# Designing a nanobody against ribosomal RNA small subunit methyltransferase G

A tryptophan on a helix, flanked by a serine and an aspartate, marks this site on bacterial ribosomal RNA small subunit methyltransferase G. The binder is a 116-residue nanobody. All structures and outcomes here are computed predictions, with no experiment behind them.

Target sequence: MSKPDKREVEKFRSLLNRFGIELSWDQTHKVDIFLDELEEWSKKFNLTGLSSRQSIINELLIDSMMPAPYIPDKGNLLDIGSGAGFPGIPIKICKPGLQCQLMEPNAKKISFLKQVIRLADLEKVDVIKGRIGEEESLLHPEGYDVVTSRGLAPLPQFLTWGAPHLTPGGLIVAFLGSQVEEAMKKSVDVIRKHNLFLFKSIAYSLSGKSSERNLLILKRRGNNT

Starting nanobody: QLQLVESGGGLVQAGGSLRLSCTASGSTGAMGWFRQGPGKEREFVAYITSNGGRTYYADSVKGRFTISRDNAKNTLYLQMNSLKSEDTAVYYCAAQRSPTSAKPVWGKGTRVTVSS

Computed backbone of the complex, before any changes:
Amino acid sequence: MSKPDKREVEKFRSLLNRFGIELSWDQTHKVDIFLDELEEWSKKFNLTGLSSRQSIINELLIDSMMPAPYIPDKGNLLDIGSGAGFPGIPIKICKPGLQCQLMEPNAKKISFLKQVIRLADLEKVDVIKGRIGEEESLLHPEGYDVVTSRGLAPLPQFLTWGAPHLTPGGLIVAFLGSQVEEAMKKSVDVIRKHNLFLFKSIAYSLSGKSSERNLLILKRRGNNT
Amino acid sequence: QLQLVESGGGLVQAGGSLRLSCTASGSTGAMGWFRQGPGKEREFVAYITSNGGRTYYADSVKGRFTISRDNAKNTLYLQMNSLKSEDTAVYYCAAQRSPTSAKPVWGKGTRVTVSS
């Protein structure tokens, strides 16, 4: 098990703190378990397409936590196409009161997710084998307060799959690079169909190379619309 | 209100050992030790997770200091062996109020002086 460098941990926590995300020491330990398992399992098969702990932190982990200030502390969350657990596991660590379902069709990734859940002692988290739009019998019939997905599909398709599962006032969280205006234009019909509106649009970049990243959160209107 | 009371500080010769204790008034999240030497900023020494399953150490104390906790007694310990003059500091206990609370509560500190 690799031991975290004190400087790496402080830099990571300090960066998140600028975005209003404060991790306890216990939550930081759960992140270390997750990263350790990612490194260990990546020796055998490709989980993320990334080869180093630092690149996983910079490219996946920090982004995955960015929604945390804008989502509720309790309720049901669905992470569609969870893969190696992004963004579902990082969000769950930040928001331990959420009841999370991680939907993933790949058996090796499911085994990885279950291992992380056990080792990090994550409660109120289930892994659902299936592909959105095909195998939906295990989804919560009353819907979800938060729906997330990262890297699964273009925005219009993600909204098509996810929006039917939102509760009234529920949030759908998308991670985009550039071209937010184009993605929103392509999504006008599905946004209207499901009574969604743009709740938050946050552009940011992390240190080092300047690559623009965008967090997009749409909200389903409540009972009066 | 969570309160922390340190004890065990004192004067010790280089190469010697000392054990610090910190008793919390109730259950806590993670707990740790920090220290502030003369003319220096407060620095991290060690911390331990709420269930005791993982410990973390500053490089300067690794192999010489051991952090532990007894959750039945709400008590944190720091066993300090092979003490050096540069370990001279006021040692502060810190605790987070719960496993999900990031802001620590601090004790008043206990002084450790290592003489040559």

Numbering runs sequentially along each chain, not by an antibody scheme. Each candidate is made from, and compared with, the reference: the best design so far.

## 1. S101→D

Is S101→D an improvement over the starting reference? No, it is predicted to be a large step backward. Binder S101 only grazes target S24, yet with aspartate the nanobody has no reliable placement. The added charge may be unwelcome, but so faint a contact explains little.

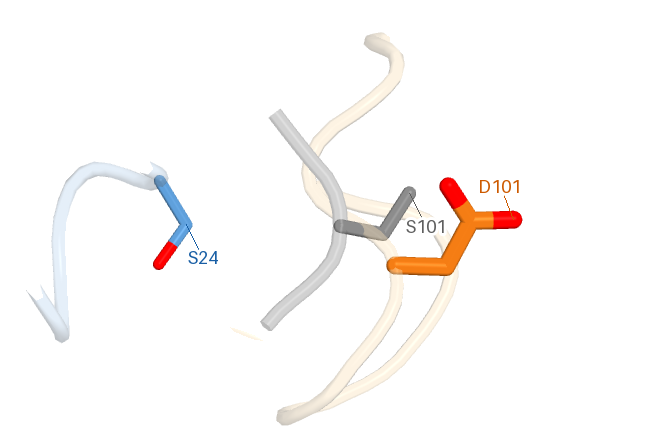
S101→D near target S24, overlaid on the earlier pose, with the old side chain gray, the new orange and the target blue. Here and below, any dashes link polar atoms that lie close in one sampled model; the text follows the consensus of the predictions, so the two can differ.

## 2. A30→S/Q96→R/S101→D

Does A30→S/Q96→R/S101→D lose or gain affinity? It loses a great deal of predicted affinity. In the reference, binder A30 and Q96 both lie against target W25, and Q96 hydrogen-bonds to its backbone. No convincing complex forms here, but S101→D alone could account for that.

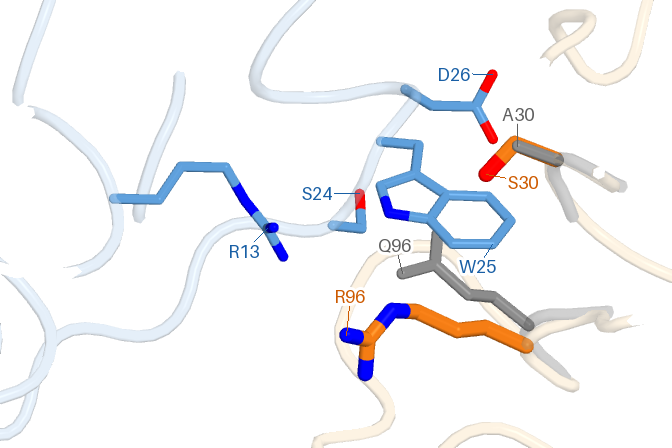
Q96→R and A30→S on the earlier pose, with target R13, S24, W25 and D26.

## 3. S50→R/P99→H

Might S50→R/P99→H bind more poorly? Yes, much poorer binding is expected. Binder S50 hydrogen-bonds to target D26, and P99 rests against that same aspartate. Arginine could in principle pair with the acid, but the candidate finds no settled position, perhaps for lack of room.

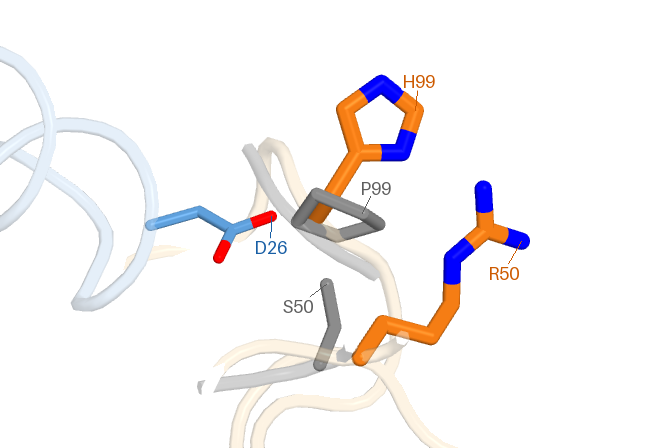
S50→R and P99→H beside target D26.

## 4. T49→R/Y56→L/P99→S

Does T49→R/Y56→L/P99→S lose affinity? Yes, the predicted loss is large. Binder T49 touches target H29, while Y56 hydrogen-bonds to target H29 and D32. Leucine cannot make those side-chain bonds, which is one possible reason the docking becomes uncertain.

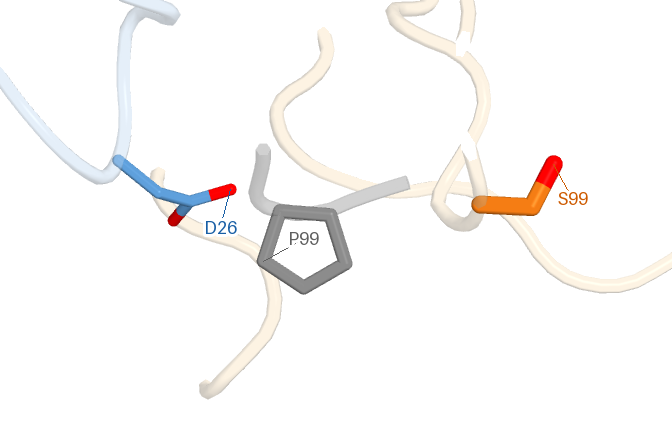
P99→S on the earlier pose, next to target D26.

## 5. M31→L/Q96→I/A102→Y

Does M31→L/Q96→I/A102→Y improve on the reference? No, it is modelled as far worse. Binder M31 brushes target W25, Q96 bonds to that tryptophan's backbone, and A102 meets target E22. Isoleucine removes a polar group and tyrosine adds bulk; either might explain why no dependable pose emerges.

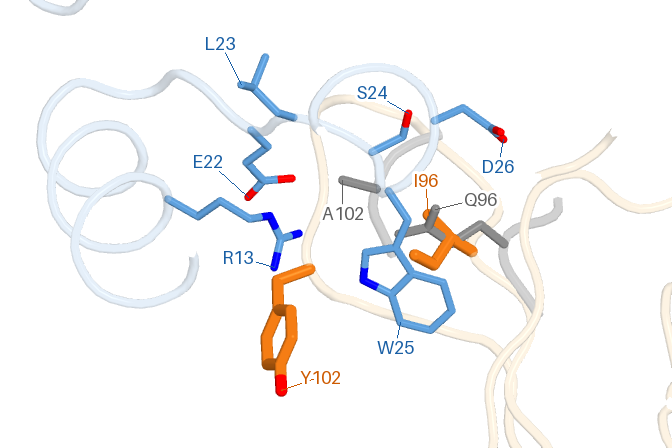
Q96→I and A102→Y on the earlier pose, with target R13 and E22 through D26.

## 6. Y47→F/S50→D

Is affinity lost or gained with Y47→F/S50→D? Much is lost, by prediction. Binder Y47 leans on target W25, and phenylalanine retains a ring for that job. An aspartate at 50 facing target D26 seems the likelier reason the pose dissolves, though neither edit is isolated.

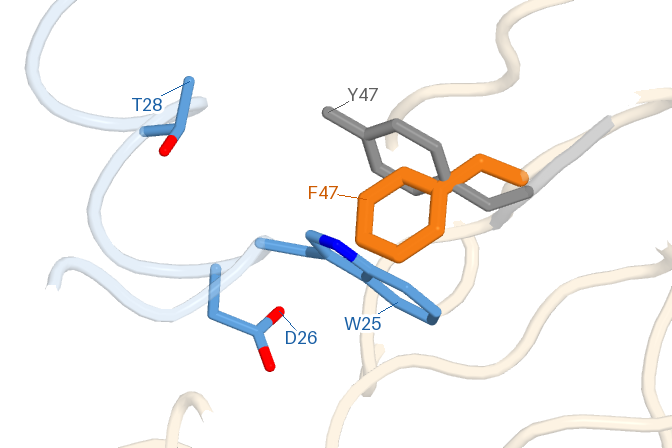
Y47→F on the earlier pose, with target W25, D26 and T28.

## 7. T49→N/S50→R/P99→N

Should we expect T49→N/S50→R/P99→N to bind more poorly? Yes, far poorer binding is predicted. The original residues touch target H29, D26 and S24, and their replacements yield no trustworthy complex. Losing S50 is again a plausible cause.

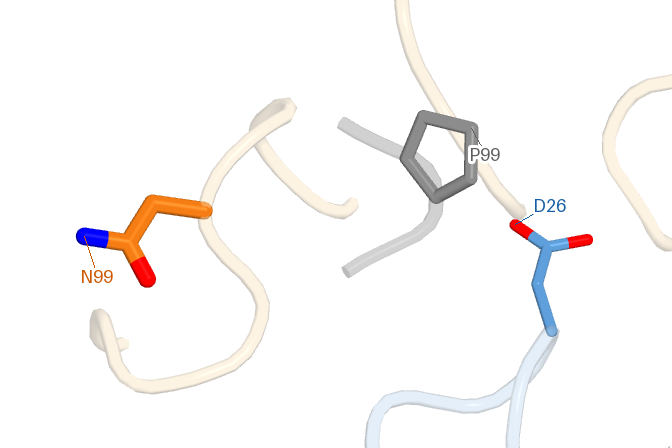
P99→N on the earlier pose, beside target D26.

## 8. P99→K

Does P99→K lose affinity? No, predicted affinity is about the same, and the reference stays. Like proline, lysine lies against target D26 and makes a backbone hydrogen bond to target S24. That bond needs no particular side chain, which may explain the tolerance.

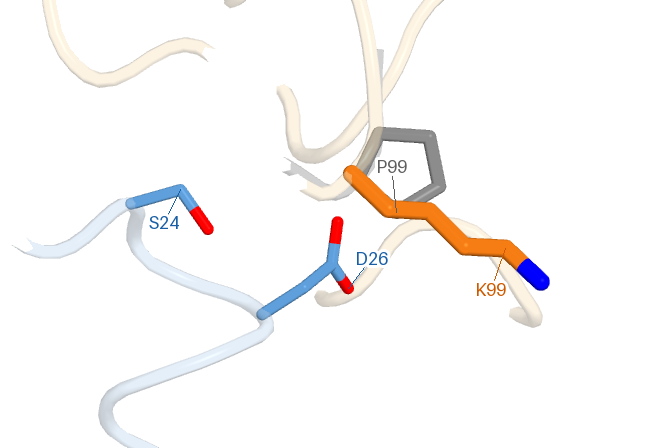
P99→K with target S24 and D26.

## 9. S50→F

Is S50→F an improvement? No, it is a predicted step backward. Phenylalanine replaces a small hydrogen-bonding partner of target D26 with a bulky nonpolar ring, and the nanobody no longer docks convincingly. This single edit suggests that the serine matters in itself.

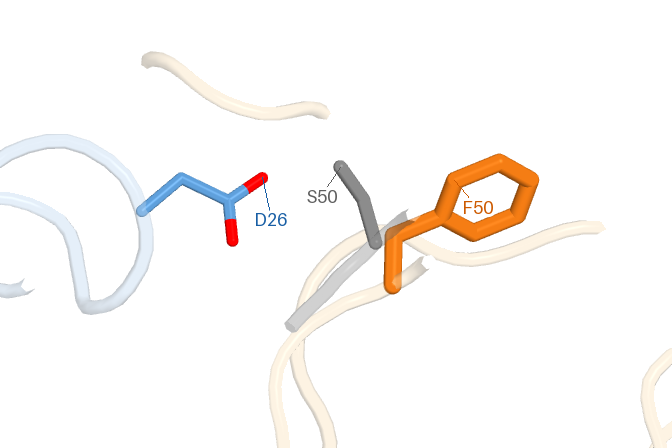
S50→F beside target D26.

## 10. G53→R

Does G53→R lose or gain affinity? It gains predicted affinity and becomes the reference. Neither glycine nor arginine keeps a steady hold on the target, and binder F44 loses its contact with target K6. The contacts do not explain this gain.

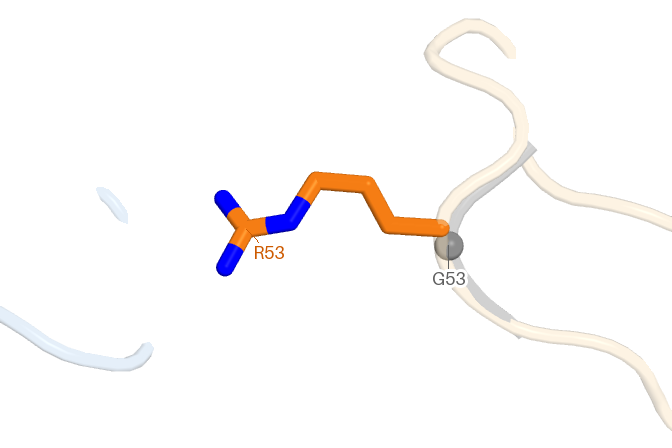
G53→R, with no target residue near enough to draw.

## 11. S50→Y

Might S50→Y bind more poorly than the new reference? Yes, much poorer binding is expected. Tyrosine has a hydroxyl, as serine does, but holds it much farther from the backbone, and no clear pose results. Bonding to target D26 seems to require small size as well as polarity.

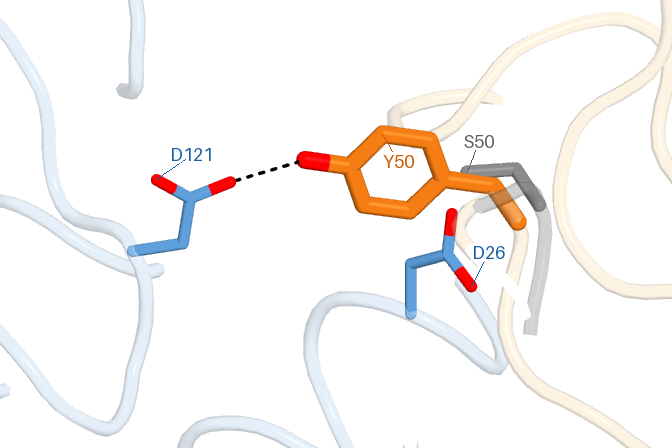
S50→Y with target D26 and D121.

## 12. R54→Y/T55→A/P104→K

Does R54→Y/T55→A/P104→K lose affinity? No, it is predicted to gain, and all three edits carry forward. Binder Y54 keeps the arginine's contact with target H29 but not with target M1, while position 55 has no lasting contact either way. K104 presses against target W25, which proline only skimmed, although it sits near the like charge of target R13. Fuller coverage of the tryptophan may help, but no edit can be credited alone.

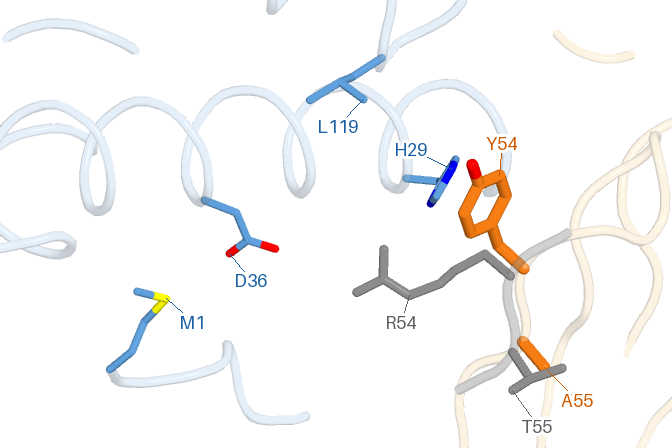
R54→Y and T55→A with target M1, H29, D36 and L119.

## 13. S98→N

Is S98→N an improvement over the reference? No, it is computed to be on par and is not kept. Neither residue engages the target consistently, so this swap between polar side chains probably has little to disturb.

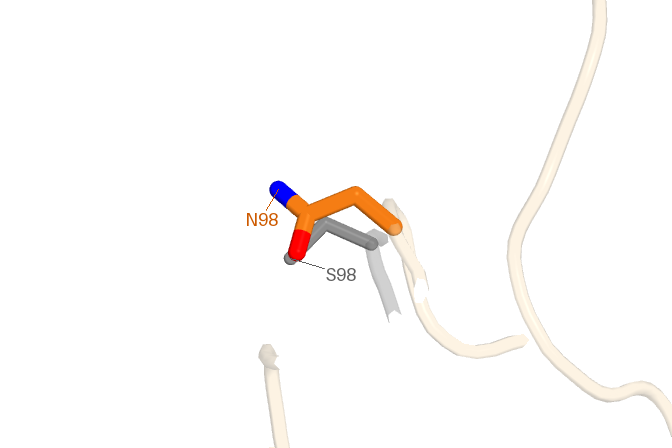
S98→N, with no target residue close enough to show.

## 14. A30→M/P99→H

Which way does affinity move with A30→M/P99→H? It is predicted to fall steeply. Binder A30 nestles against target W25, its backbone bonded to target D26, and the candidate has no credible placement. Since position 99 accepts lysine, crowding by methionine is a reasonable suspicion, though histidine is not cleared.

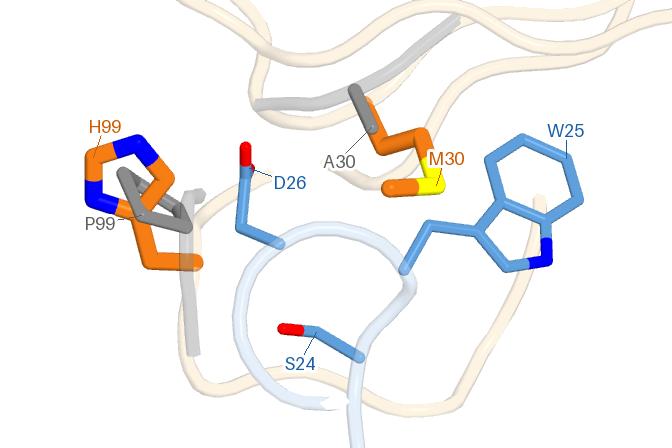
A30→M and P99→H on the earlier pose, with target S24, W25 and D26.

## 15. Y54→F/Q96→E

Might Y54→F/Q96→E bind more poorly? No, it is expected to bind better, and it becomes the reference. Binder F54 still meets target H29 without the hydroxyl. E96 preserves glutamine's contacts with target S24 and W25, including the backbone bond, and adds a salt bridge to target R13. That charge pair is the likeliest source of the gain, although the edits come together.

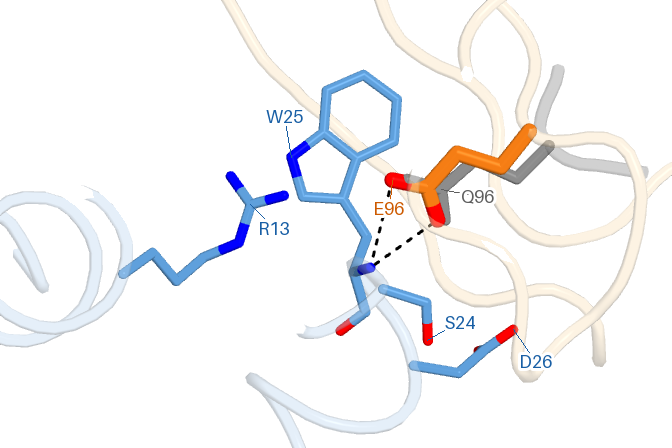
Q96→E with target R13, S24, W25 and D26.

## 16. T49→P/K104→I

Does T49→P/K104→I lose affinity? Yes, a large loss is predicted. Proline still touches target H29, and isoleucine removes the like charge near target R13 but scarcely reaches W25. Elsewhere, binder Y56 stops resting against target D32, and E96 comes close to the negative target D26. These shifts suggest a poorer fit across the interface.

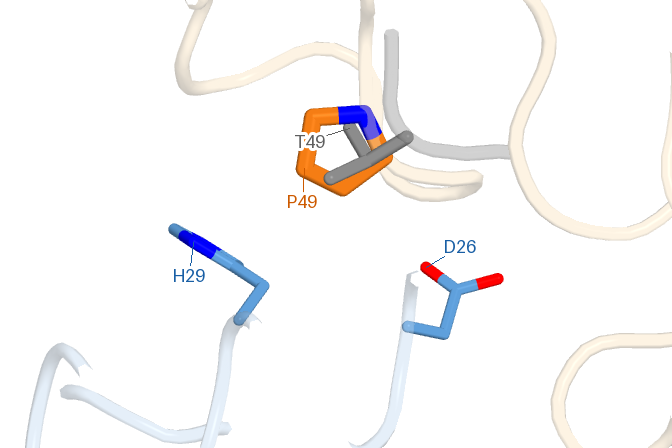
T49→P with target D26 and H29.

## 17. E96→M/A102→H

Is E96→M/A102→H an improvement? No, it is a large predicted step backward. The nanobody adopts a different pose, in which M96 touches target W25 and H29 but lacks glutamate's salt bridge and hydrogen bond. Binder position 102 leaves target E22 for H29, A120 and D121, and bonds to the backbone of L119. These new contacts apparently cannot compensate.

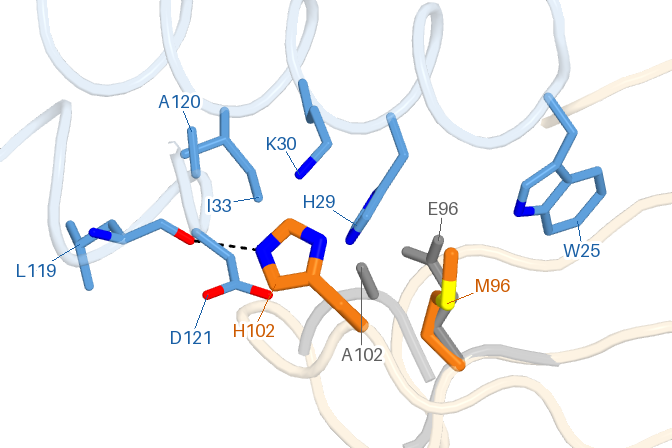
E96→M and A102→H, with the old binder overlaid on the new pose, among target residues including W25, H29, L119, A120 and D121.

## What the target asks of a binder

The best design is candidate 15, which carries G53→R/R54→F/T55→A/Q96→E/P104→K. It is predicted to bind far better than the start, with a confidently modelled interface.

Final nanobody: QLQLVESGGGLVQAGGSLRLSCTASGSTGAMGWFRQGPGKEREFVAYITSNGRFAYYADSVKGRFTISRDNAKNTLYLQMNSLKSEDTAVYYCAAERSPTSAKKVWGKGTRVTVSS

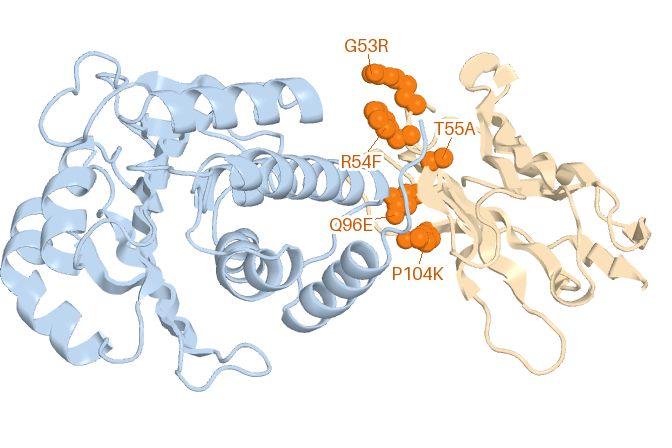
The final complex, with the target pale blue, the binder pale orange and side chains that differ from the start as orange spheres.

The predictions favor surrounding target W25 with a small A30, aromatic F34 and Y47, and the longer side chains of E96 and K104, with the glutamate also pairing with target R13. They favor a small hydrogen-bonding serine at binder position 50 for target D26. Target H29 is met by binder T49, a ring at 54 and Y56, which hydrogen-bonds to both it and target D32. Binder positions 98 and 99 each tolerate a substitution, and arginine is favored at 53 for reasons the contacts do not reveal.

The same predictions argue against bulky residues at binder position 50 and aspartate at 101. Less certainly, because the edits come in combination, they discourage an acid at 50, larger residues at 30 or 102, nonpolar or positive side chains at 96, and replacing T49, Y56 or K104.